User: The target is Sporulation and spore germination, from Streptosporangiales.

Target sequence: MRRLRPLLLLSLLLTGCGIQPNYATEVGPPPVIDFESKLEVVYLLRDGKLEPRKVSTSSDLIEDILDALFKAGEPPPPGMKSALTGFTLVESSLTVYNPRSRNDPEVPTGLRLHVSVRGERPLKRTALAQITCTAMLDQSIWGVEITHIGTKGRRSQGEYVCSEFRDLAARGTRLPP

Starting binder: SEEEERREAAEKAREIFRDFVEESEREGRIPSQRTFKRRNPDVFDELEDEDLQKYVYKRAYRYLIRRLRQ

Predicted complex (target, then binder):
Amino acid sequence: MRRLRPLLLLSLLLTGCGIQPNYATEVGPPPVIDFESKLEVVYLLRDGKLEPRKVSTSSDLIEDILDALFKAGEPPPPGMKSALTGFTLVESSLTVYNPRSRNDPEVPTGLRLHVSVRGERPLKRTALAQITCTAMLDQSIWGVEITHIGTKGRRSQGEYVCSEFRDLAARGTRLPP
Amino acid sequence: SEEEERREAAEKAREIFRDFVEESEREGRIPSQRTFKRRNPDVFDELEDEDLQKYVYKRAYRYLIRRLRQ
């Protein structure tokens, strides 16, 4: 049975001199890269409901998709709104939900996205939904922790999953699970 | 020469890859590329090709996801 145990990860750290990854094989020589603009999906609001909208991004990286989400609110397209207007994306990062679940190869693991957002207003539920449901279109992201940086400092808004915002789906819109 | 420039870019790409992976493993957290660049501006000073930077970041990200999920 091939379960990754915390001891195996610690053994790599503790030995310090054992088998180390050969980073040369992971990168290789730089290719000639021609990145084309991509159309990715973000959630904006129509009549207070989440509606998917294709936007141009520089890549499929979650940070670039989130940048496009915030940009789409400055200003939003005609007939649409964004609860993120006036907010900026400060930073994002990923953690693994439960590293020890890797000790059971039949139990998959996912990623937690951490997002910090700056703005003077409180983040409304619709703003939380726009961030959460946009991020979770990436099926490897199982939940989103949101932090607000406001005039009173940094405050956690909690952790969200898109399914808790199903009441906000516009007619004919399917939200990620 | 073009070959020398490619070799130097490859060496710098490997340095970025290594530094990103080591920081991510030390913190138990995979930063966005923007966050990593902000924390490590000297790592990127000599590799100005933003497409290559993004390529290296995506390769390191995939490597870390494989390592962390195994």
């Amino acid at each position: 049975m091939r379960r990754l145990r915390p001891l195996l990860l610690l053994s790599l750290l503790l030995t310090g001199c054992g088998i180390q990854p050969n980073y040369a094989t992971e990168v290789g020589p730089p290719p000639v890269i021609d990145f084309e603009s991509k159309l990715e999906v973000v959630y904006l609001l129509r009549d207070g409901k989440l509606e998917p909208r294709k936007v141009s991004t520089s890549s499929d990286l979650i940070e670039d998709i989130l940048d496009a989400l915030f940009k789409a609110g400055e200003p939003p397209p005609p007939g649409m709104k964004s609860a993120l207007t006036g907010f900026t994306l400060v930073e994002s990062s990923l953690t693994v939900y439960n590293p020890r679940s890797r000790n059971d190869p039949e139990v998959p693991t996912g990623l937690r996205l951490h997002v910090s957002v700056r703005g003077e207003r409180p983040l409304k539920r619709t703003a939380l939904a726009q961030i959460t449901c946009t991020a979770m279109l990436d099926q490897s992201i199982w939940g989103v922790e949101i932090t607000h940086i406001g005039t009173k400092g940094r405050r956690s808004q909690g952790e969200y999953v898109c399914s808790e915002f199903r009441d906000l789906a516009a007619r004919g819109t399917r939200l990620p699970p | 020469s073009e070959e020398e420039e490619r070799r130097e870019a490859a060496e710098k790409a490997r340095e970025i890859f290594r530094d990103f992976v080591e920081e991510s493993e030390r913190e138990g957290r995979i930063p966005s590329q923007r966050t990593f660049k902000r924390r490590n501006p000297d790592v990127f000073d000599e590799l100005e090709d933003e497409d290559l930077q993004k390529y290296v970041y995506k390769r390191a990200y995939r490597y870390l996801i494989r390592r962390l999920r195994q």

All structures and binding outcomes discussed here are computed, not measured.

If the binder mutation L68→D were made, would you call the result a stronger or weaker binder?

Reply: Weaker, by prediction. In the starting design, L68 on helix 4 rests against target V96; with aspartate, no reliable pose emerges. A charge probably suits this hydrophobic contact poorly. The starting design remains the template.

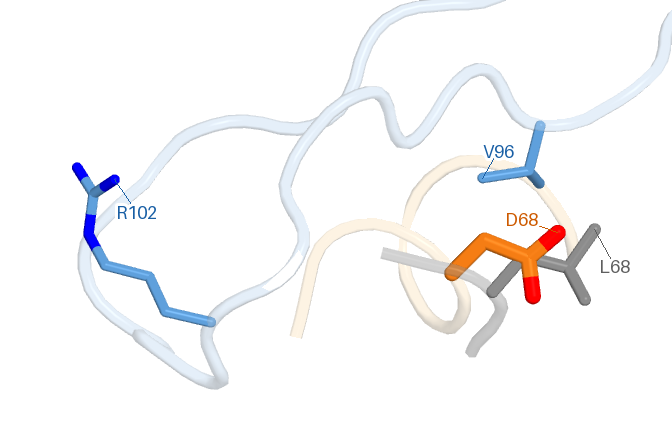
L68→D beside target V96 and R102, with the old side chain gray, the new one orange and target residues blue. Only one of the repeated predictions is pictured each time, with dashes for its possible hydrogen bonds; the text counts only contacts that most of the models share.

User: Is binding lost with R14→V/F17→D/R29→D?

Reply: Yes, predicted binding declines. In the template, R14 touches target A24 and V27, F17 covers target Y23, E26 and V27, and R29 hydrogen-bonds to target S93. The variant's placement is uncertain, and no single mutation can be blamed.

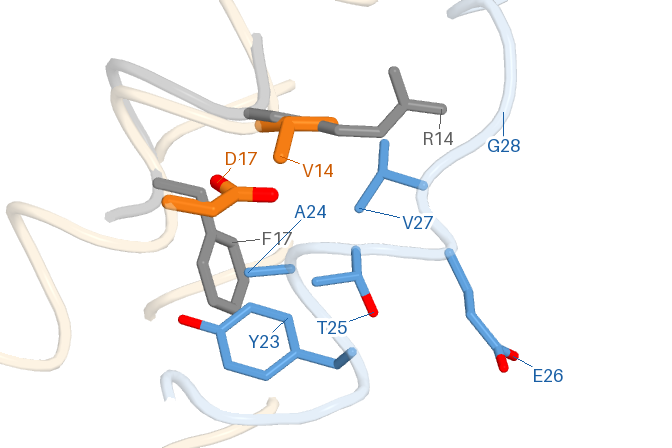
R14→V/F17→D with target Y23, A24, E26 and V27.

User: Comment on whether R69→L favours or disfavours binding to the target.

Reply: It favours binding in the predictions. Near the end of helix 4, arginine only grazes target T109 and S140, whereas leucine settles against target T109, G110 and L111. A compact nonpolar side chain seems to fit better. Binder Y61 also gains contact with target L61, while binder I65 loses target L111. This variant becomes the template.

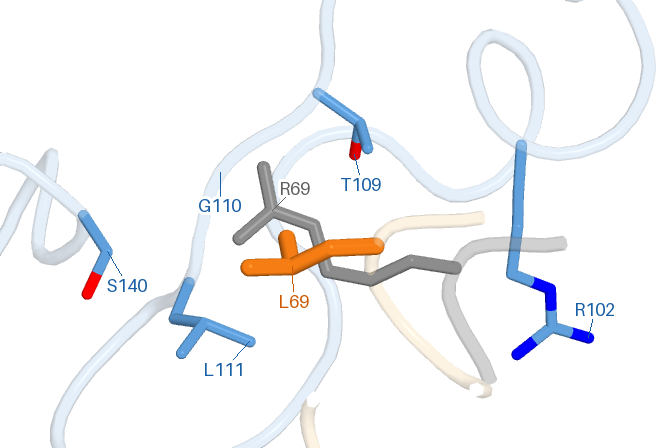
R69→L with target T109, G110, L111 and S140.

User: Would I30→G/Q33→M/R59→N tighten or loosen the grip on the target?

Reply: Loosen it greatly, as modelled, leaving no dependable pose. The template's I30 pairs backbone to backbone with target L94, its Q33 backbone bonds to target E63, and its R59 bonds to the backbone of target E26. Glycine may slacken the loop and asparagine may fall short, but their effects aren't separated.

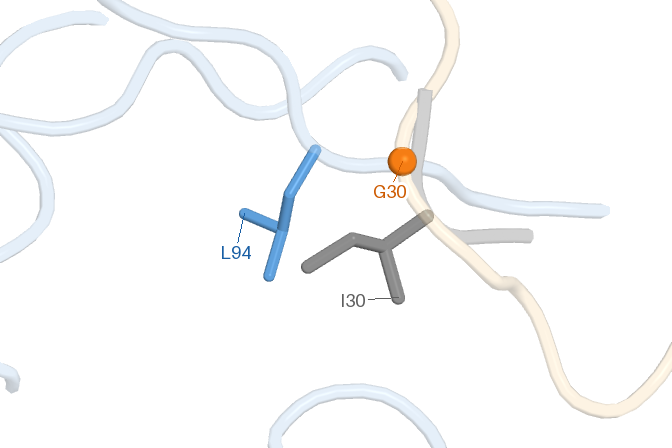
I30→G near target L94, with the variant overlaid on the template's pose.

User: Is K54→E harmful or helpful?

Reply: Harmful, the prediction suggests. K54 on helix 4 forms a salt bridge with target D64. Glutamate puts a negative charge there, presumably turning attraction into repulsion. Binder R34 also loses its backbone hydrogen bond to target E63.

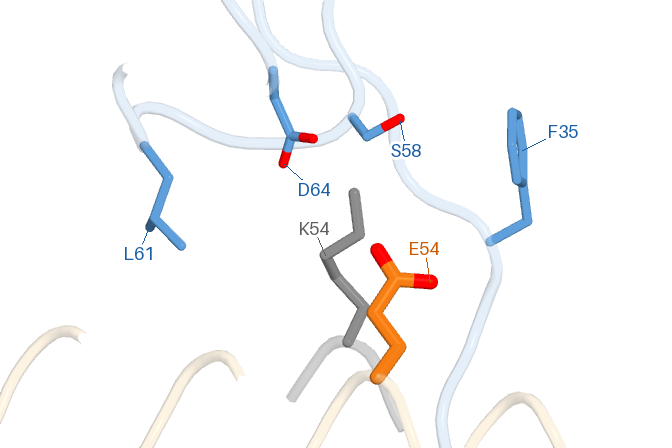
K54→E with target F35, S58, L61 and D64.

User: With K58→R, would you call the result a stronger or weaker binder?

Reply: Neither; predicted binding is comparable to before. Both side chains lean from helix 4 onto target L61, and arginine approaches the like-charged target K38 without evident net cost. The template keeps lysine.

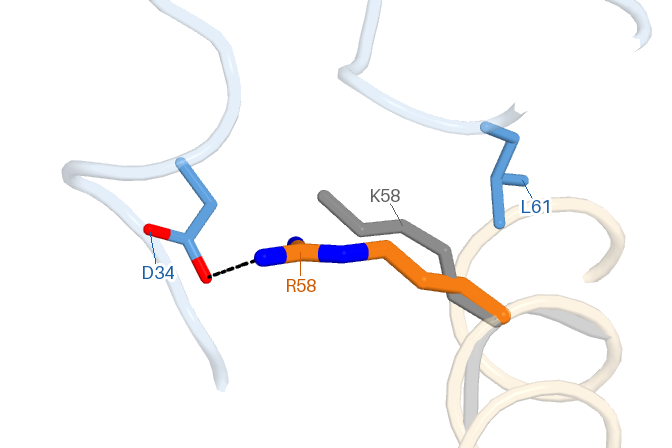
K58→R near target D34 and L61, with the template overlaid on the variant's pose.

User: Is binding lost with Q33→K/L68→F/L69→Y?

Reply: Yes, computed binding declines. The mutated positions keep their contacts, Y69 adds a hydrogen bond to the backbone of target T109, and binder I65 regains target L111. Binder T35 loses a hydrogen bond to target E91, but overall the contacts don't clearly explain the decline.

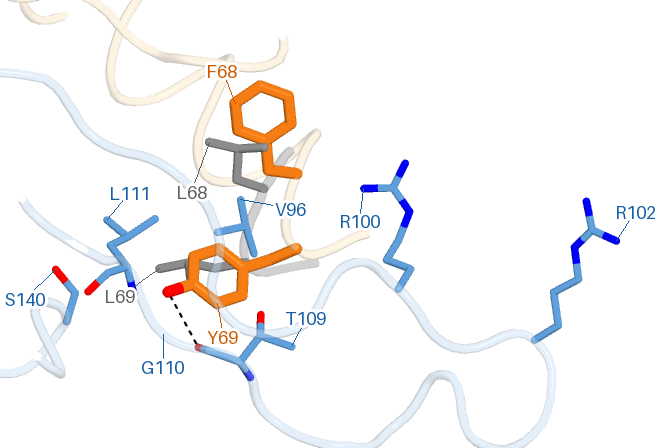
L68→F/L69→Y with target V96, T109, G110 and L111.

User: Does Q33→N/E48→K/Y61→H favour or disfavour binding?

Reply: It is predicted to favour binding. N33 on helix 2 keeps the backbone bond to target E63, and loop position 48 makes no lasting contact either way. On helix 4, H61 keeps target L61 but gives up target L94, while binder I65 regains target L111. The contacts offer no clear cause, and the three mutations enter the template together.

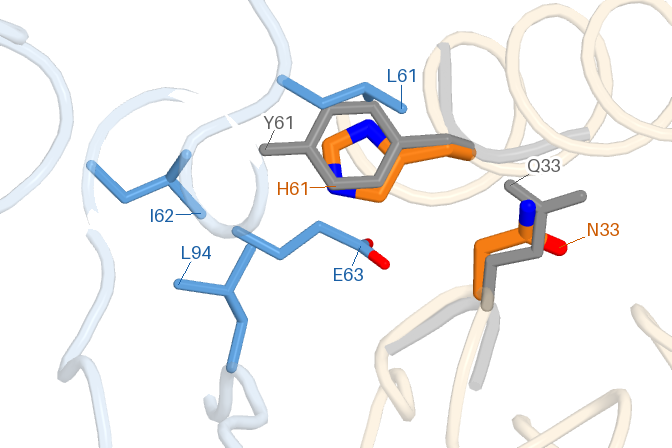
Q33→N/Y61→H with target L61, E63 and L94.

User: Would R29→K tighten or loosen the grip?

Reply: Loosen it, according to the model. This loop arginine hydrogen-bonds to target S93 and lies against both it and target T95. Lysine only brushes that strand, and binder Y63 loses target Y23. Positive charge alone seems insufficient.

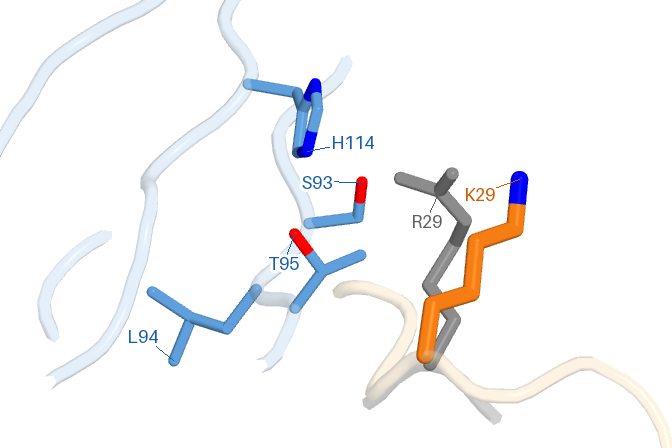
R29→K with target S93, L94 and T95.

User: Is H61→F harmful or helpful?

Reply: Very harmful to predicted binding. Phenylalanine trades target L61 for target L94 and L111. Although binder K54 picks up target L61, binder V21, R34 and L69 lose their respective contacts with target Y23, L89 and G110. The ring may disturb how the wider interface sits.

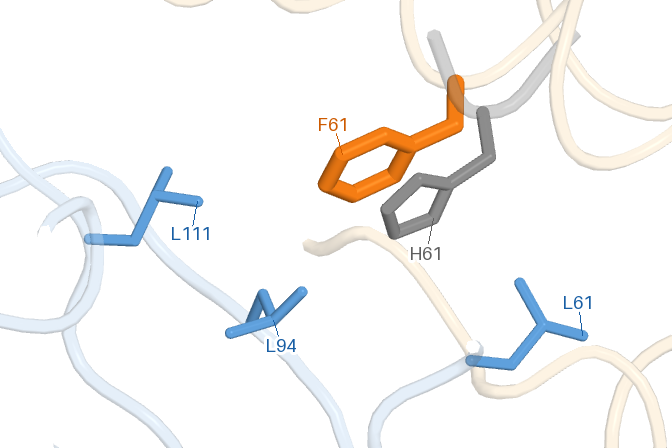
H61→F with target L61, L94 and L111.

User: Would I30→V/Y57→E/H61→R make a stronger or weaker binder?

Reply: Much weaker, by prediction, with no trustworthy pose. The template's Y57 and H61 both touch target L61, and its I30 backbone pairs with target L94. Surrounding a leucine with charges is plausibly costly, though valine may contribute too.

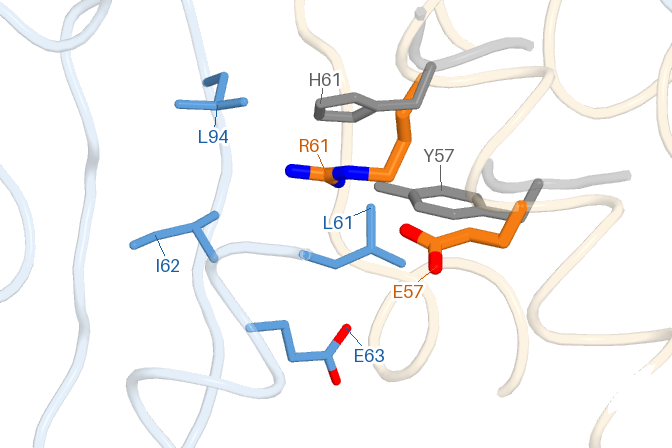
Y57→E/H61→R with target L61, I62, E63 and L94.

User: Is binding lost with K58→M?

Reply: No, a gain is predicted. In this template, K58 touches target L61 and forms a salt bridge with target D60. Methionine gives up the bridge but nestles against target F35, S59 and L61, so broader packing seems to outweigh the charge pair. M58 joins the template.

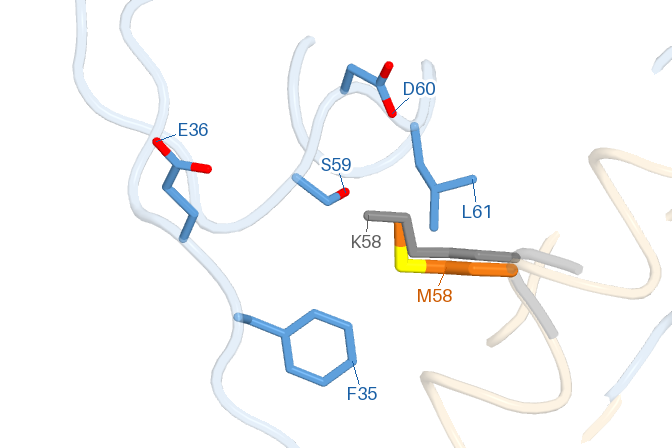
K58→M with target F35, S59, D60 and L61.

User: Comment on whether R29→I favours or disfavours binding.

Reply: It disfavours modelled binding. Isoleucine still touches target T95, but its side chain cannot hydrogen-bond to target S93. The pose shifts, and binder A10, R14 and F17 on helix 1 lose target P30, A24 and Y23, respectively. Arginine may help hold the whole binder in position.

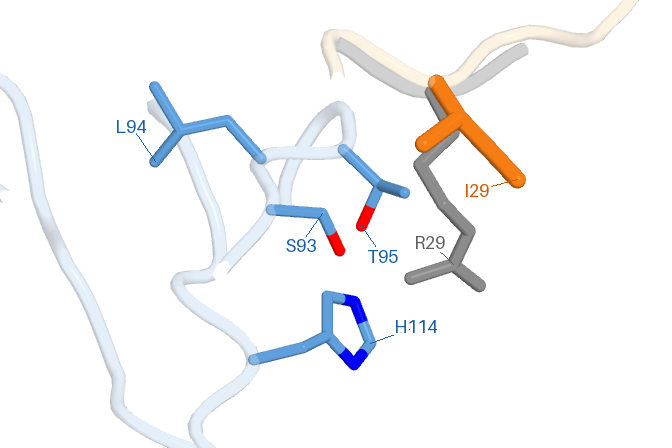
R29→I with target S93, L94 and T95.

User: Would A13→F/R29→N/M58→Y tighten or loosen the grip?

Reply: It is expected to loosen it sharply. Binder A13 skims target V27, while F13 finds no steady partner. N29 keeps the hydrogen bond to target S93 but not the packing there, and Y58 swaps contact with target S59 for a hydrogen bond to target D60. Helix 1 loses the same contacts as with R29→I, hinting at position 29 without isolating it.

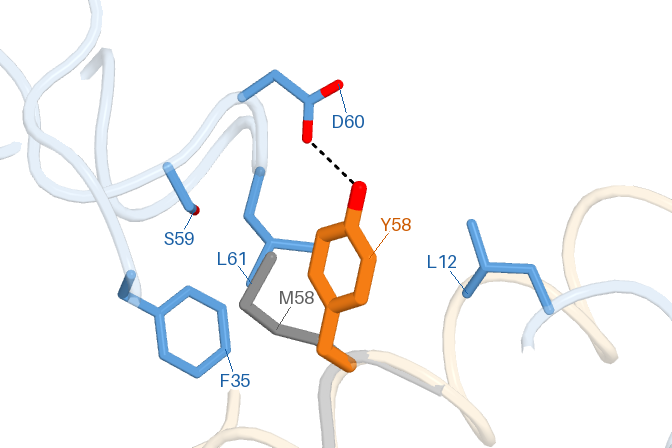
M58→Y with target F35, S59, D60 and L61.

User: Is I30→Q harmful or helpful?

Reply: Severely harmful, the computation suggests, and the binder can't be placed reliably. I30 bonds to target L94 through its backbone, which glutamine could also do, so that contact doesn't explain the result. Isoleucine may help shape the loop for pairing.

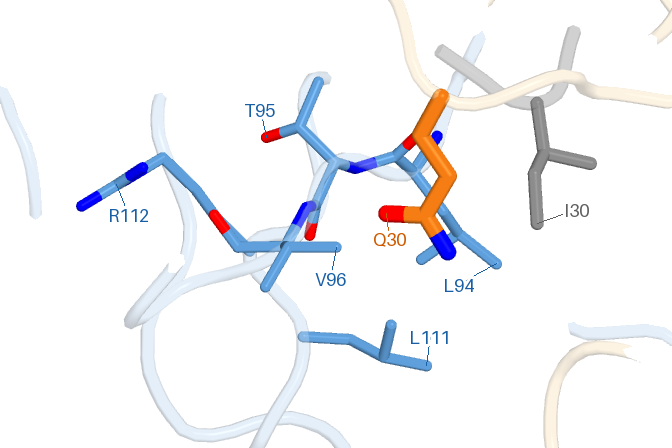
I30→Q near target L94, V96 and L111, with the variant overlaid on the template's pose.

User: Which design is best overall?

Reply: The one carrying Q33→N/E48→K/K58→M/Y61→H/R69→L. It is predicted to bind far better than the start, with a confidently modelled interface.

Final binder: SEEEERREAAEKAREIFRDFVEESEREGRIPSNRTFKRRNPDVFDELKDEDLQKYVYMRAHRYLIRRLLQ

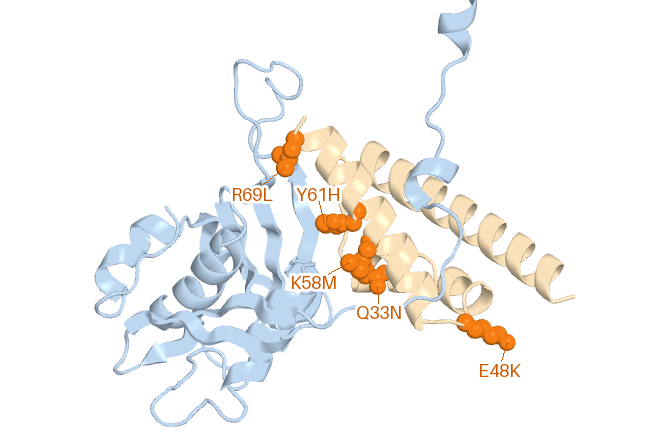
The final complex, with the target pale blue, the binder pale orange and side chains that differ from the start as orange spheres.

User: What does this target want from a binder?

Reply: The predictions favour a binder loop whose backbone at I30 and S32 pairs with target L94 and S92, with isoleucine at 30 and arginine at 29. On helix 4, they favour nonpolar M58 against target F35 and L61, L68 against target V96, and L69 against target T109 to L111. Positive K54 complements target D64, and histidine outperforms phenylalanine at binder position 61.

The best model also lays binder F17 over target Y23, E26 and V27, and joins binder R34 and R38 to target D67 and E91 by salt bridges, though no variant tests these alone.

The predictions argue against acidic residues at binder positions 54 and 68, glutamine at 30, and replacing R29. More tentatively, since the mutations come in groups, they disfavour charges at 57 and 61 and aromatic rings at 68 and 69.